# Fitting a minibinder to a DUF2147 protein

How does a small helical protein grip a surface made largely of β-strands? Such a surface mixes oily side chains with charged and polar groups, and any polar group that loses its water needs a new partner. The target here is a DUF2147 domain-containing protein from Alphaproteobacteria, and the binder has 66 residues.

Target sequence: MRIGRIVLASALGAAVASPAFAAEPYLGRWAKAPEACHGFGNTALVATMTSVSWVDGYCRIGKMYKIGHAVYLQLHCSGKGDVPATLNAYGDRMRVTWGGAKIEELRRCK

Starting binder: MNKEYIKELIKDFTEEQLEAFLEMLEEIKSGEWIFGSEESAEEDFYWMIKNDLPGAKELVEEKKKQ

Computed backbone of the complex, before any changes:
Amino acid sequence: MRIGRIVLASALGAAVASPAFAAEPYLGRWAKAPEACHGFGNTALVATMTSVSWVDGYCRIGKMYKIGHAVYLQLHCSGKGDVPATLNAYGDRMRVTWGGAKIEELRRCK
Amino acid sequence: MNKEYIKELIKDFTEEQLEAFLEMLEEIKSGEWIFGSEESAEEDFYWMIKNDLPGAKELVEEKKKQ
């Protein structure tokens, strides 16, 4: 049996999936203090290209608007519905608003 | 979308904040979004002002730095 079954190696064509993501400043793990970076519960904010997890658990990004270095997010949080958030990162610090709450400043986790 | 309602909502902005806000709104409507649409941008921004005024103010200040 010789089936030159060319596996769909075309899945490798996603090599340019993120041409400038290295410059997205809000990505990563953030917390109020180093000890909160890996504590129990959702004490750290974890941002990816498609989700943000923090005080309301896992939230999918439904919409994102970029203004300068900051992003406006419309989040869809499990069990909570739509939550607005703003992430404004400056190097190792990030100013965050979440669900209309007062602004908080987080530090990038190592 | 009631544009007059939106203007009344932001009347408490300082002149400096209002100018930055208008620039931000124009930039959003120009298609500078990642996950969104031009048709919904005004409504999405209105919703954000209504439900996250601290975030709206933060972005106004961020826009001024541009």

Every structure and every verdict on binding below comes from computation, not experiment.

## Step 1: G36E

What happens when a loop glycine becomes glutamate?

Prediction: G36E scores far below the start. The binder's Gly36 only grazes target Lys63 and Tyr65, and the variant cannot be placed reliably. The added bulk or charge may not suit this loop.

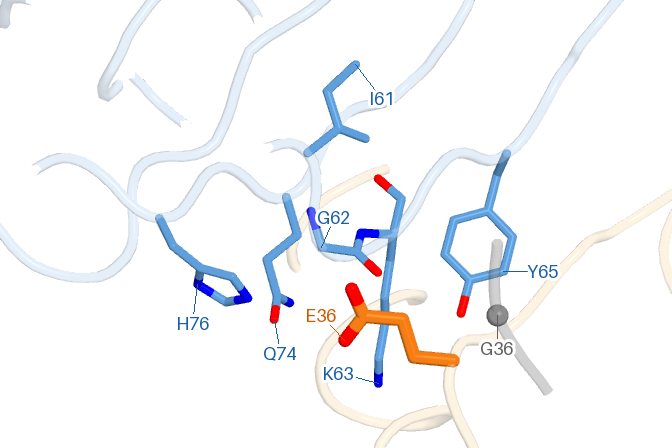
G36E overlaid on the earlier pose near target Lys63 and Tyr65, with the old side chain gray, the new one orange and target residues blue. In every panel, a dashed line is a polar contact in that particular model; the text goes by what most predictions agree on, which may be fewer bonds.

## Step 2: E58K

Can helix 4 take a charge reversal?

Prediction: E58K is predicted to be very harmful. The binder's Glu58 forms a salt bridge with target Arg95 and a hydrogen bond with Asn88. Lysine yields no dependable pose, plausibly because two positive charges would face each other.

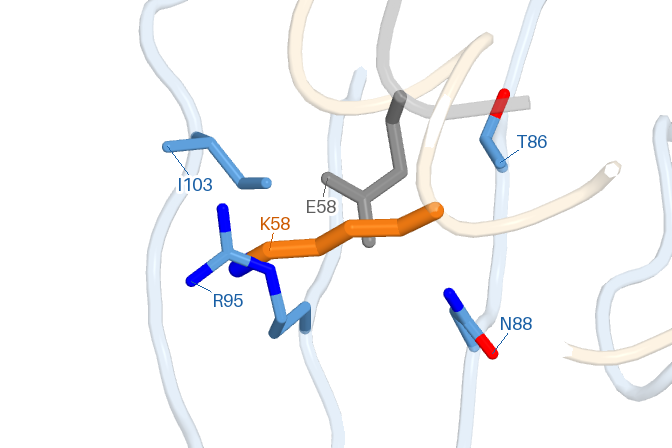
E58K overlaid on the earlier pose beside target Asn88, Arg95 and Ile103.

## Step 3: E62V

What about valine one turn further along?

Prediction: With E62V the design is far less likely to bind, by the model. The binder's Glu62 hydrogen-bonds to target Asn88, Tyr90 and the His69 backbone. Valine's side chain cannot do this, which probably explains why no convincing complex emerges.

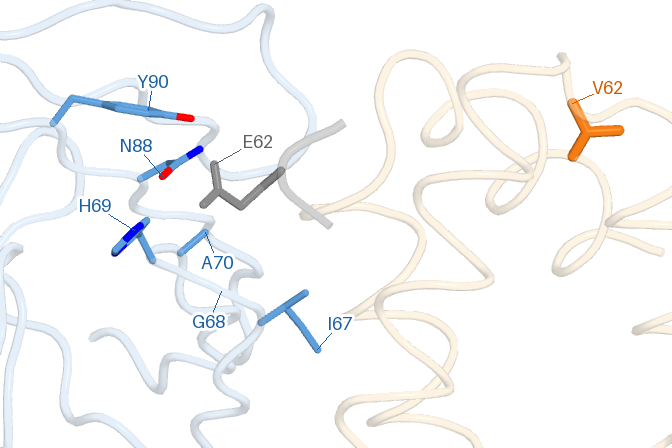
E62V overlaid on the earlier pose beside target His69, Asn88 and Tyr90.

## Step 4: K65V

Does a lysine near the binder's end matter?

Prediction: K65V scores far below the start. The binder's Lys65 hydrogen-bonds to target Tyr90, and with valine the pose is uncertain. One bond is a thin explanation; valine's poor fit in helices may contribute.

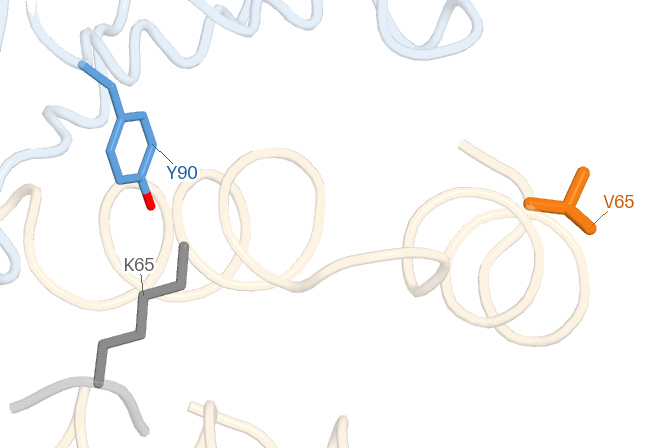
K65V overlaid on the earlier pose beside target Tyr90.

## Step 5: S37I, D52Y, G55L, K65L

What does a more hydrophobic surface do?

Prediction: The set is predicted to be very harmful, and its placement is unreliable. It removes the side chains that hydrogen-bond to target Thr97 (binder Asp52) and Tyr90 (binder Lys65). It also enlarges binder Ser37 and Gly55, which only skim the target. The blame cannot be divided.

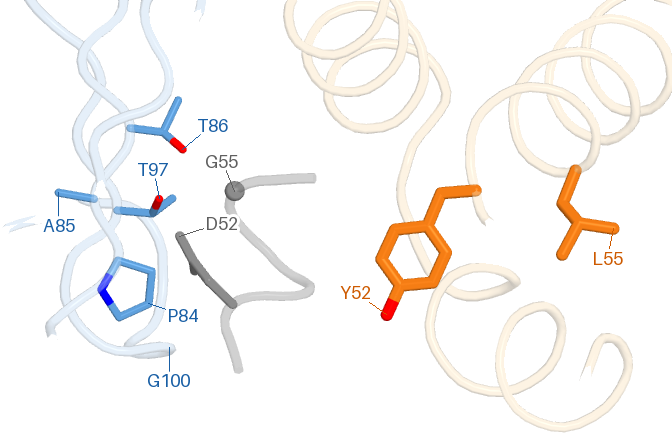
D52Y and G55L overlaid on the earlier pose near target Pro84, Thr86 and Thr97.

## Step 6: S40A, D44T, D52H

Can a serine and two aspartates be exchanged together?

Prediction: This variant scores far below the start, with no trustworthy pose. Originally, binder Ser40 and Asp44 hold target Lys63 by a hydrogen bond and a salt bridge, while binder Asp52 bonds to target Thr97. Disturbing both polar patches may be too costly.

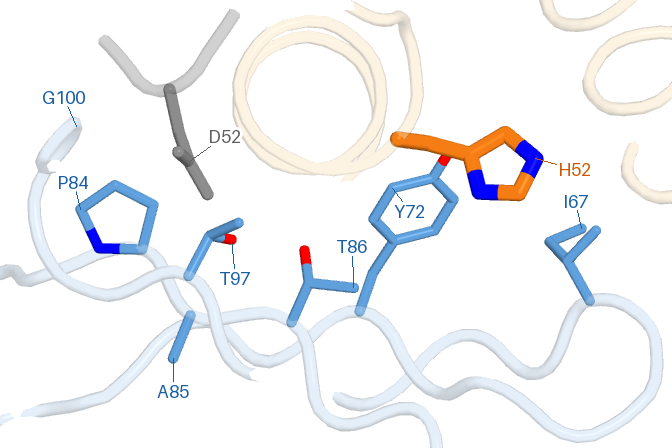
D52H overlaid on the earlier pose near target Pro84, Thr97 and Gly100.

## Step 7: M48L

Does it matter which hydrophobic residue sits here in helix 3?

Prediction: M48L is predicted to be helpful and gives the best design so far. Both side chains rest against target Tyr72, but the less flexible leucine may settle there more cheaply. Elsewhere, binder Ala41 meets target Tyr65, while binder Met24 leaves target Tyr72 and binder Leu59 leaves target Ala70.

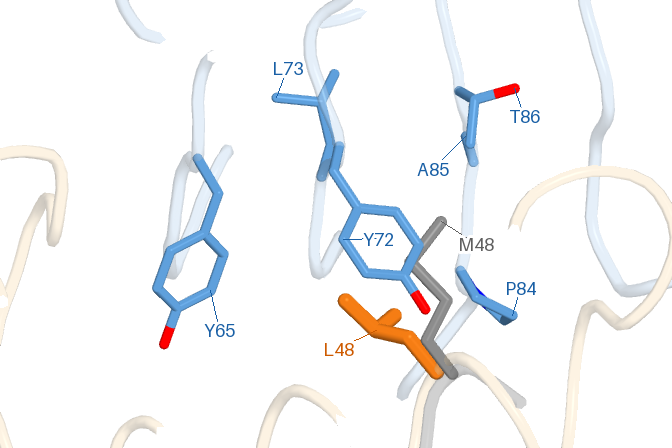
M48L with target Tyr65, Tyr72 and Pro84.

## Step 8: I34V, I49L, L59F, K65H

How do these mostly conservative substitutions fare?

Prediction: They score far below the M48L design, and the pose is doubtful. Binder Leu59 nestles against target Ile67, Tyr72 and Thr86, where phenylalanine might be crowded. However, binder Ile34, which touches target Tyr65, also changes, as do binder Ile49 and Lys65, which here lack stable contacts.

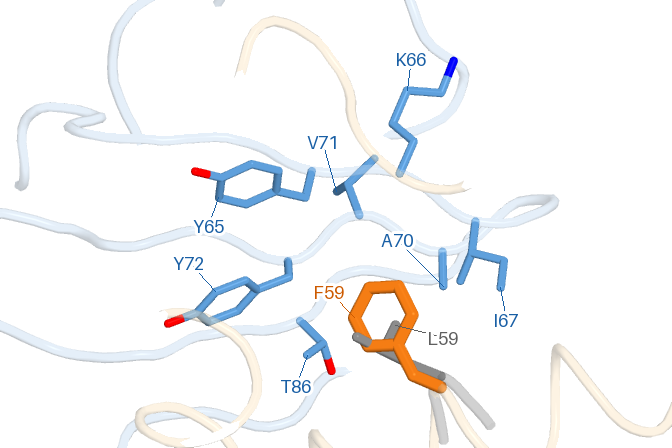
L59F among target Ile67, Tyr72 and Thr86.

## Step 9: F35I, L48F, D52Q, E58Y

What if four contact residues change at once?

Prediction: By the model, the variant is far less likely to bind, and it finds no clear pose. Binder Phe35 and Leu48 had covered target Met64 and Tyr72, and binder Asp52 had bonded to target Thr97. Losing binder Glu58's salt bridge is one suspect among several.

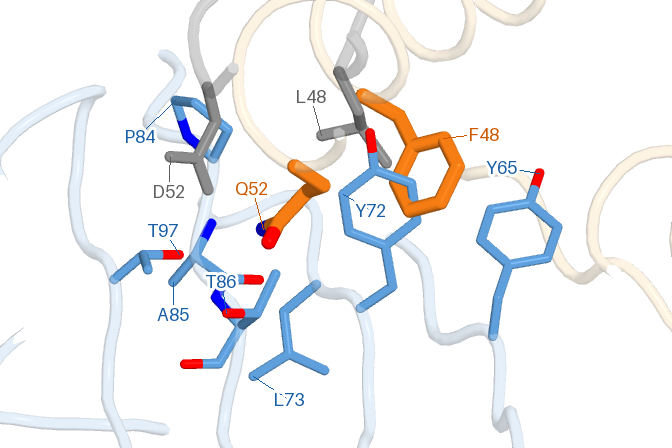
D52Q and L48F overlaid on the earlier pose near target Tyr72, Pro84 and Thr97.

## Step 10: I34S, F35D, L48N, A56L

Can polar contacts stand in for oily ones?

Prediction: The set is predicted to be harmless, scoring about level, and is not kept. Binder Ser34 pairs backbones with target Met64, and binder Asp35 forms a salt bridge with target Lys63. Binder Asn48 hydrogen-bonds to target Tyr72 and Leu73, while binder Leu56 hardly reaches that tyrosine. Losses, including binder Asp44's bond to target Tyr65, may offset these gains.

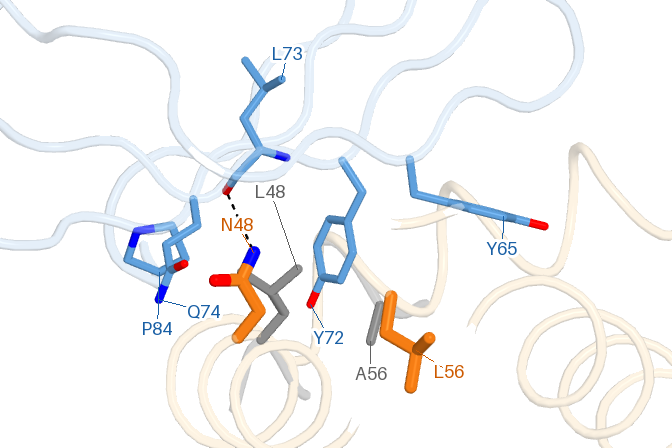
L48N and A56L with target Tyr72, Leu73 and Gln74.

## Step 11: M24I, I34E, E39G, K65N

What follows from moving a loop charge, with two changes elsewhere?

Prediction: The combination scores above the best design so far, and all four substitutions carry forward. Binder Glu34 lies against target Tyr65 as isoleucine did, and binder Gly39 brushes target Lys63. Binder Ile24 gives up methionine's contact with target Ile67, and binder Asn65 has no lasting partner. These contacts do not explain the gain.

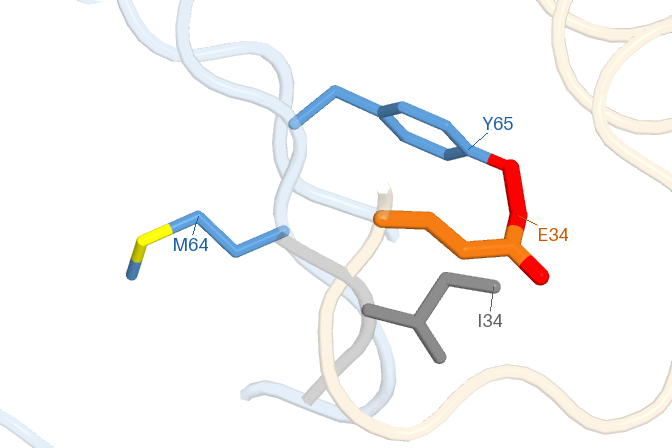
I34E beside target Met64 and Tyr65.

## Step 12: L48N

How does this asparagine do on its own?

Prediction: L48N is predicted to be very harmful. Like leucine, binder Asn48 touches target Tyr72, but it lacks the hydrogen bonds seen in step 10. An amide here probably pays for shedding water only when its surroundings offer partners.

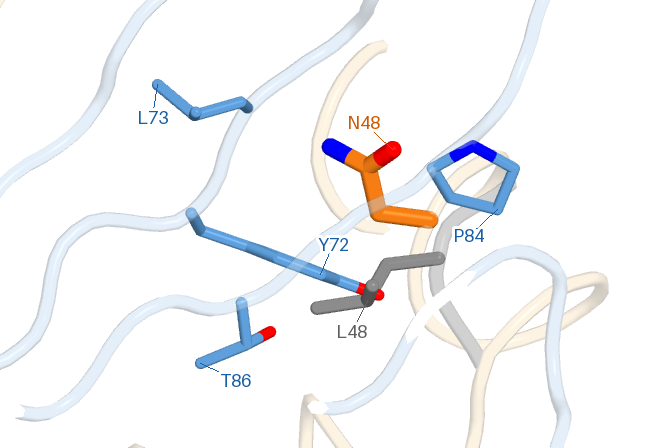
L48N with target Tyr72, Leu73 and Pro84.

## Step 13: I28F, F35Y, P54A

What do a new ring, a new hydroxyl and one less proline bring?

Prediction: The design is more likely to bind, by the model, and all three substitutions stay. Binder Phe28 reaches target Tyr65 and Ile67, where isoleucine had no regular contact. Binder Tyr35 turns a glancing touch into packing against target Ile3, Ile61, Lys63 and Met64, with a backbone bond to the last. Binder Ala54 eases off target Thr97. Broader packing may help, though no substitution is isolated.

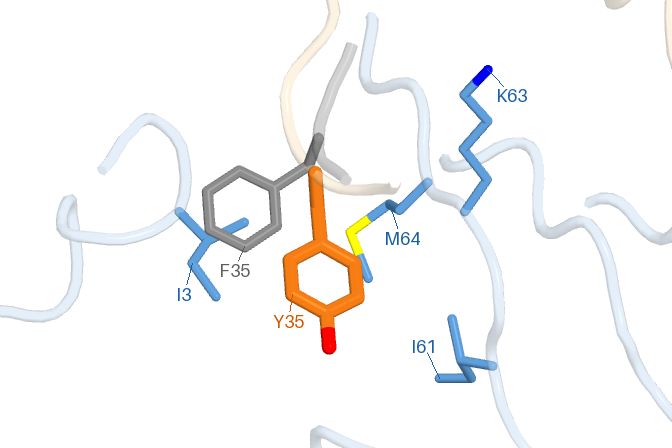
F35Y among target Ile3, Ile61, Lys63 and Met64.

## Step 14: G36N

How does the glycine of step 1 respond to a neutral amide?

Prediction: G36N scores above the best design so far and is kept. Where glycine made only faint contact, binder Asn36 hydrogen-bonds to the backbone of target Gly62 and Met64. Binder Glu34 gains a backbone bond and a salt bridge with target Lys66, while binder Tyr35 shifts from target Met64 to Tyr65. The loop appears to fasten along the strand.

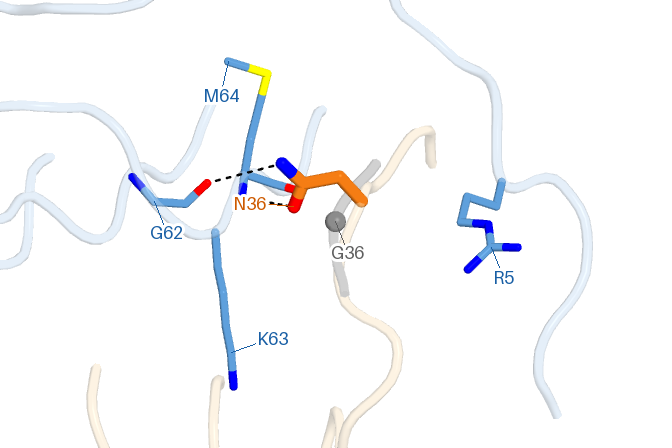
G36N near target Gly62, Lys63 and Met64, with the old binder overlaid on the new pose.

## Step 15: N36K

Would lysine serve in the same place?

Prediction: N36K is predicted to be harmful. Binder Lys36 leans on target Tyr65 and loses the bonds to Gly62 and Met64, and binder Ser37 loses its bond to that tyrosine. A short, neutral amide seems to fit better than either long, charged side chain tried.

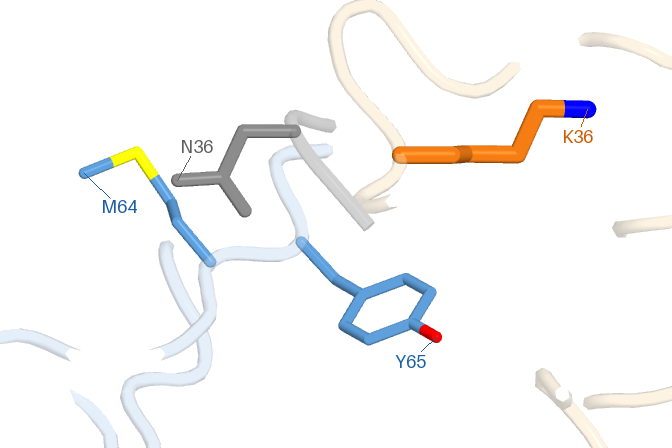
N36K near target Met64 and Tyr65, with the old binder overlaid on the new pose.

## Step 16: E34S, Y35D, N36G, N65S

What happens with smaller side chains?

Prediction: This set scores below the best design so far. The binder's Ser34, Asp35 and Gly36 touch the target lightly at most, and binder Ser65 just brushes target Tyr90. The loop's lost bonds to target Gly62, Met64 and Lys66 are a likely cause.

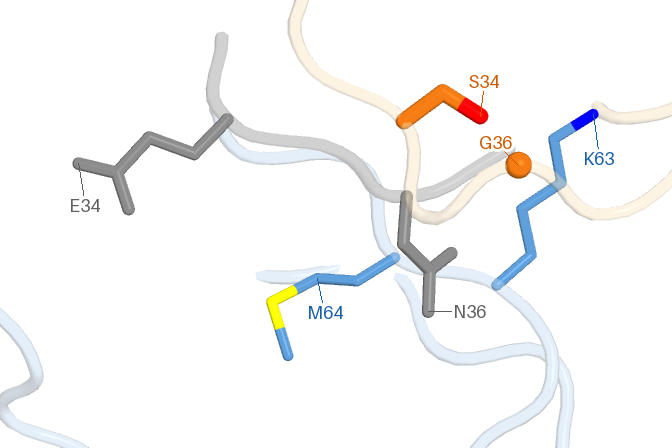
E34S and N36G near target Lys63 and Met64, with the old binder overlaid on the new pose.

## Step 17: E34K

Does the sign of this loop charge matter?

Prediction: E34K makes the design less likely to bind, by the model. Binder Lys34 loses both the salt bridge and the backbone bond to target Lys66, merely skimming Met64 and Tyr65. Repulsion between the lysines is a reasonable inference.

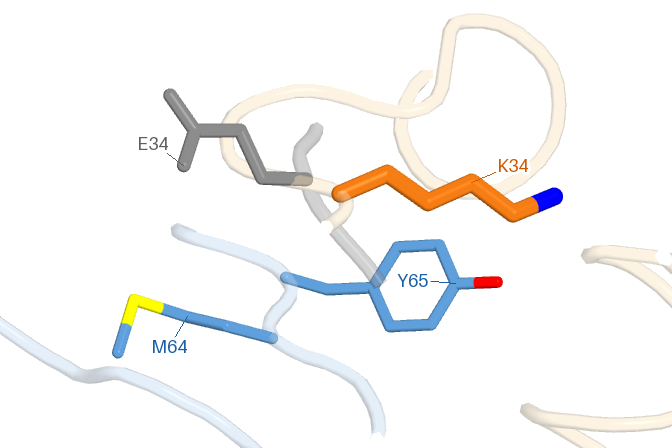
E34K near target Met64 and Tyr65, with the old binder overlaid on the new pose.

## Step 18: Y35M, F45I, W47L, Q66Y

What if three aromatic residues go and one arrives at the tail?

Prediction: The variant scores far below the best design so far. Binder Phe45 had covered target Tyr65 and Tyr72, and binder Trp47 had spanned target Gln74, Asp82, Val83 and Pro84. Neither replacement holds a contact, nor does binder Tyr66, and binder Met35 scarcely does. Loop backbone bonds vanish too, so the cause may be shared.

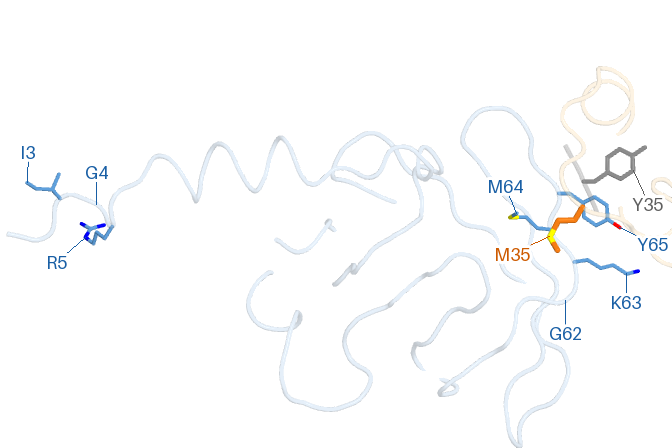
Y35M near target Gly62, Lys63, Met64 and Tyr65.

## Step 19: W47Y

Can a smaller ring replace the tryptophan?

Prediction: W47Y is predicted to be harmless, but brings no clear gain and is not kept. Binder Tyr47 still covers target Gln74 and Pro84, and its hydrogen bond to the Asp82 backbone may make up for reduced packing.

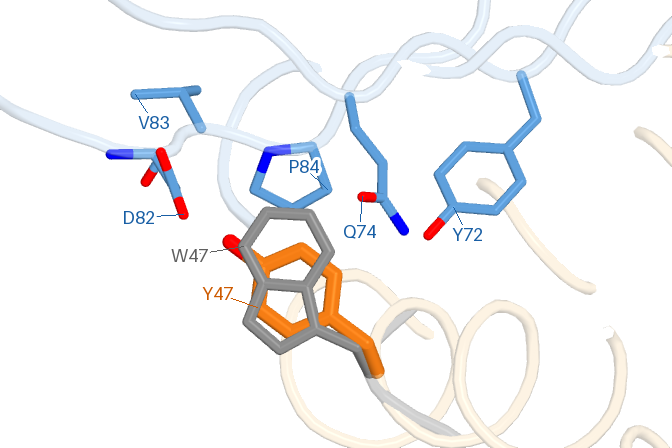
W47Y with target Gln74, Asp82 and Pro84.

## The resulting design

The overall best is the design from step 14, which scores far above the start and has a confidently predicted interface. It carries M24I, I28F, I34E, F35Y, G36N, E39G, M48L, P54A and K65N.

Final binder: MNKEYIKELIKDFTEEQLEAFLEILEEFKSGEWEYNSEGSAEEDFYWLIKNDLAGAKELVEEKKNQ

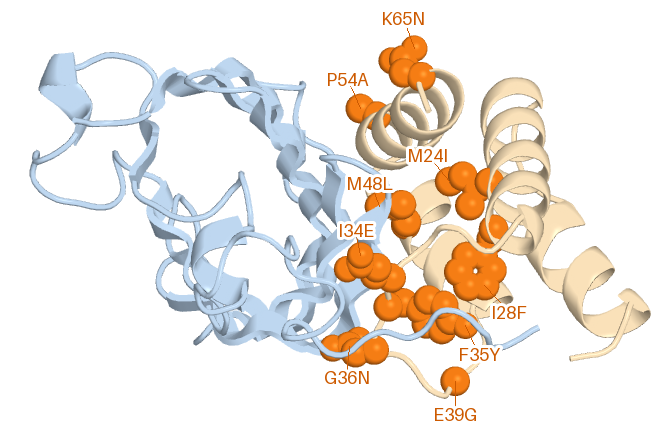
The final complex, with the target pale blue, the binder pale orange and side chains that differ from the start as orange spheres.

## What does this target want?

The predictions favor a hydrophobic center over target Tyr65 and Tyr72, supplied by binder Phe28, Trp33, Phe45 and Leu48. Beside it, they favor an aromatic residue at binder position 47, either tryptophan or tyrosine, against target Gln74 and Pro84.

Along the strand from target Gly62 to Lys66, they favor a loop that bonds to the backbone, with glutamate at binder position 34 and asparagine at 36. Other acidic residues anchor the modelled interface: binder Asp44 at target Lys63, binder Asp52 at target Thr97, binder Glu58 at target Arg95, and binder Glu62 at target His69, Asn88 and Tyr90. The aspartates change only in groups, so their individual worth is less certain.

In the binder, the predictions argue against lysine at 34, 36 or 58, glutamate at 36, valine at 62 or 65, an unpartnered amide at 48, and removing several interface rings at once.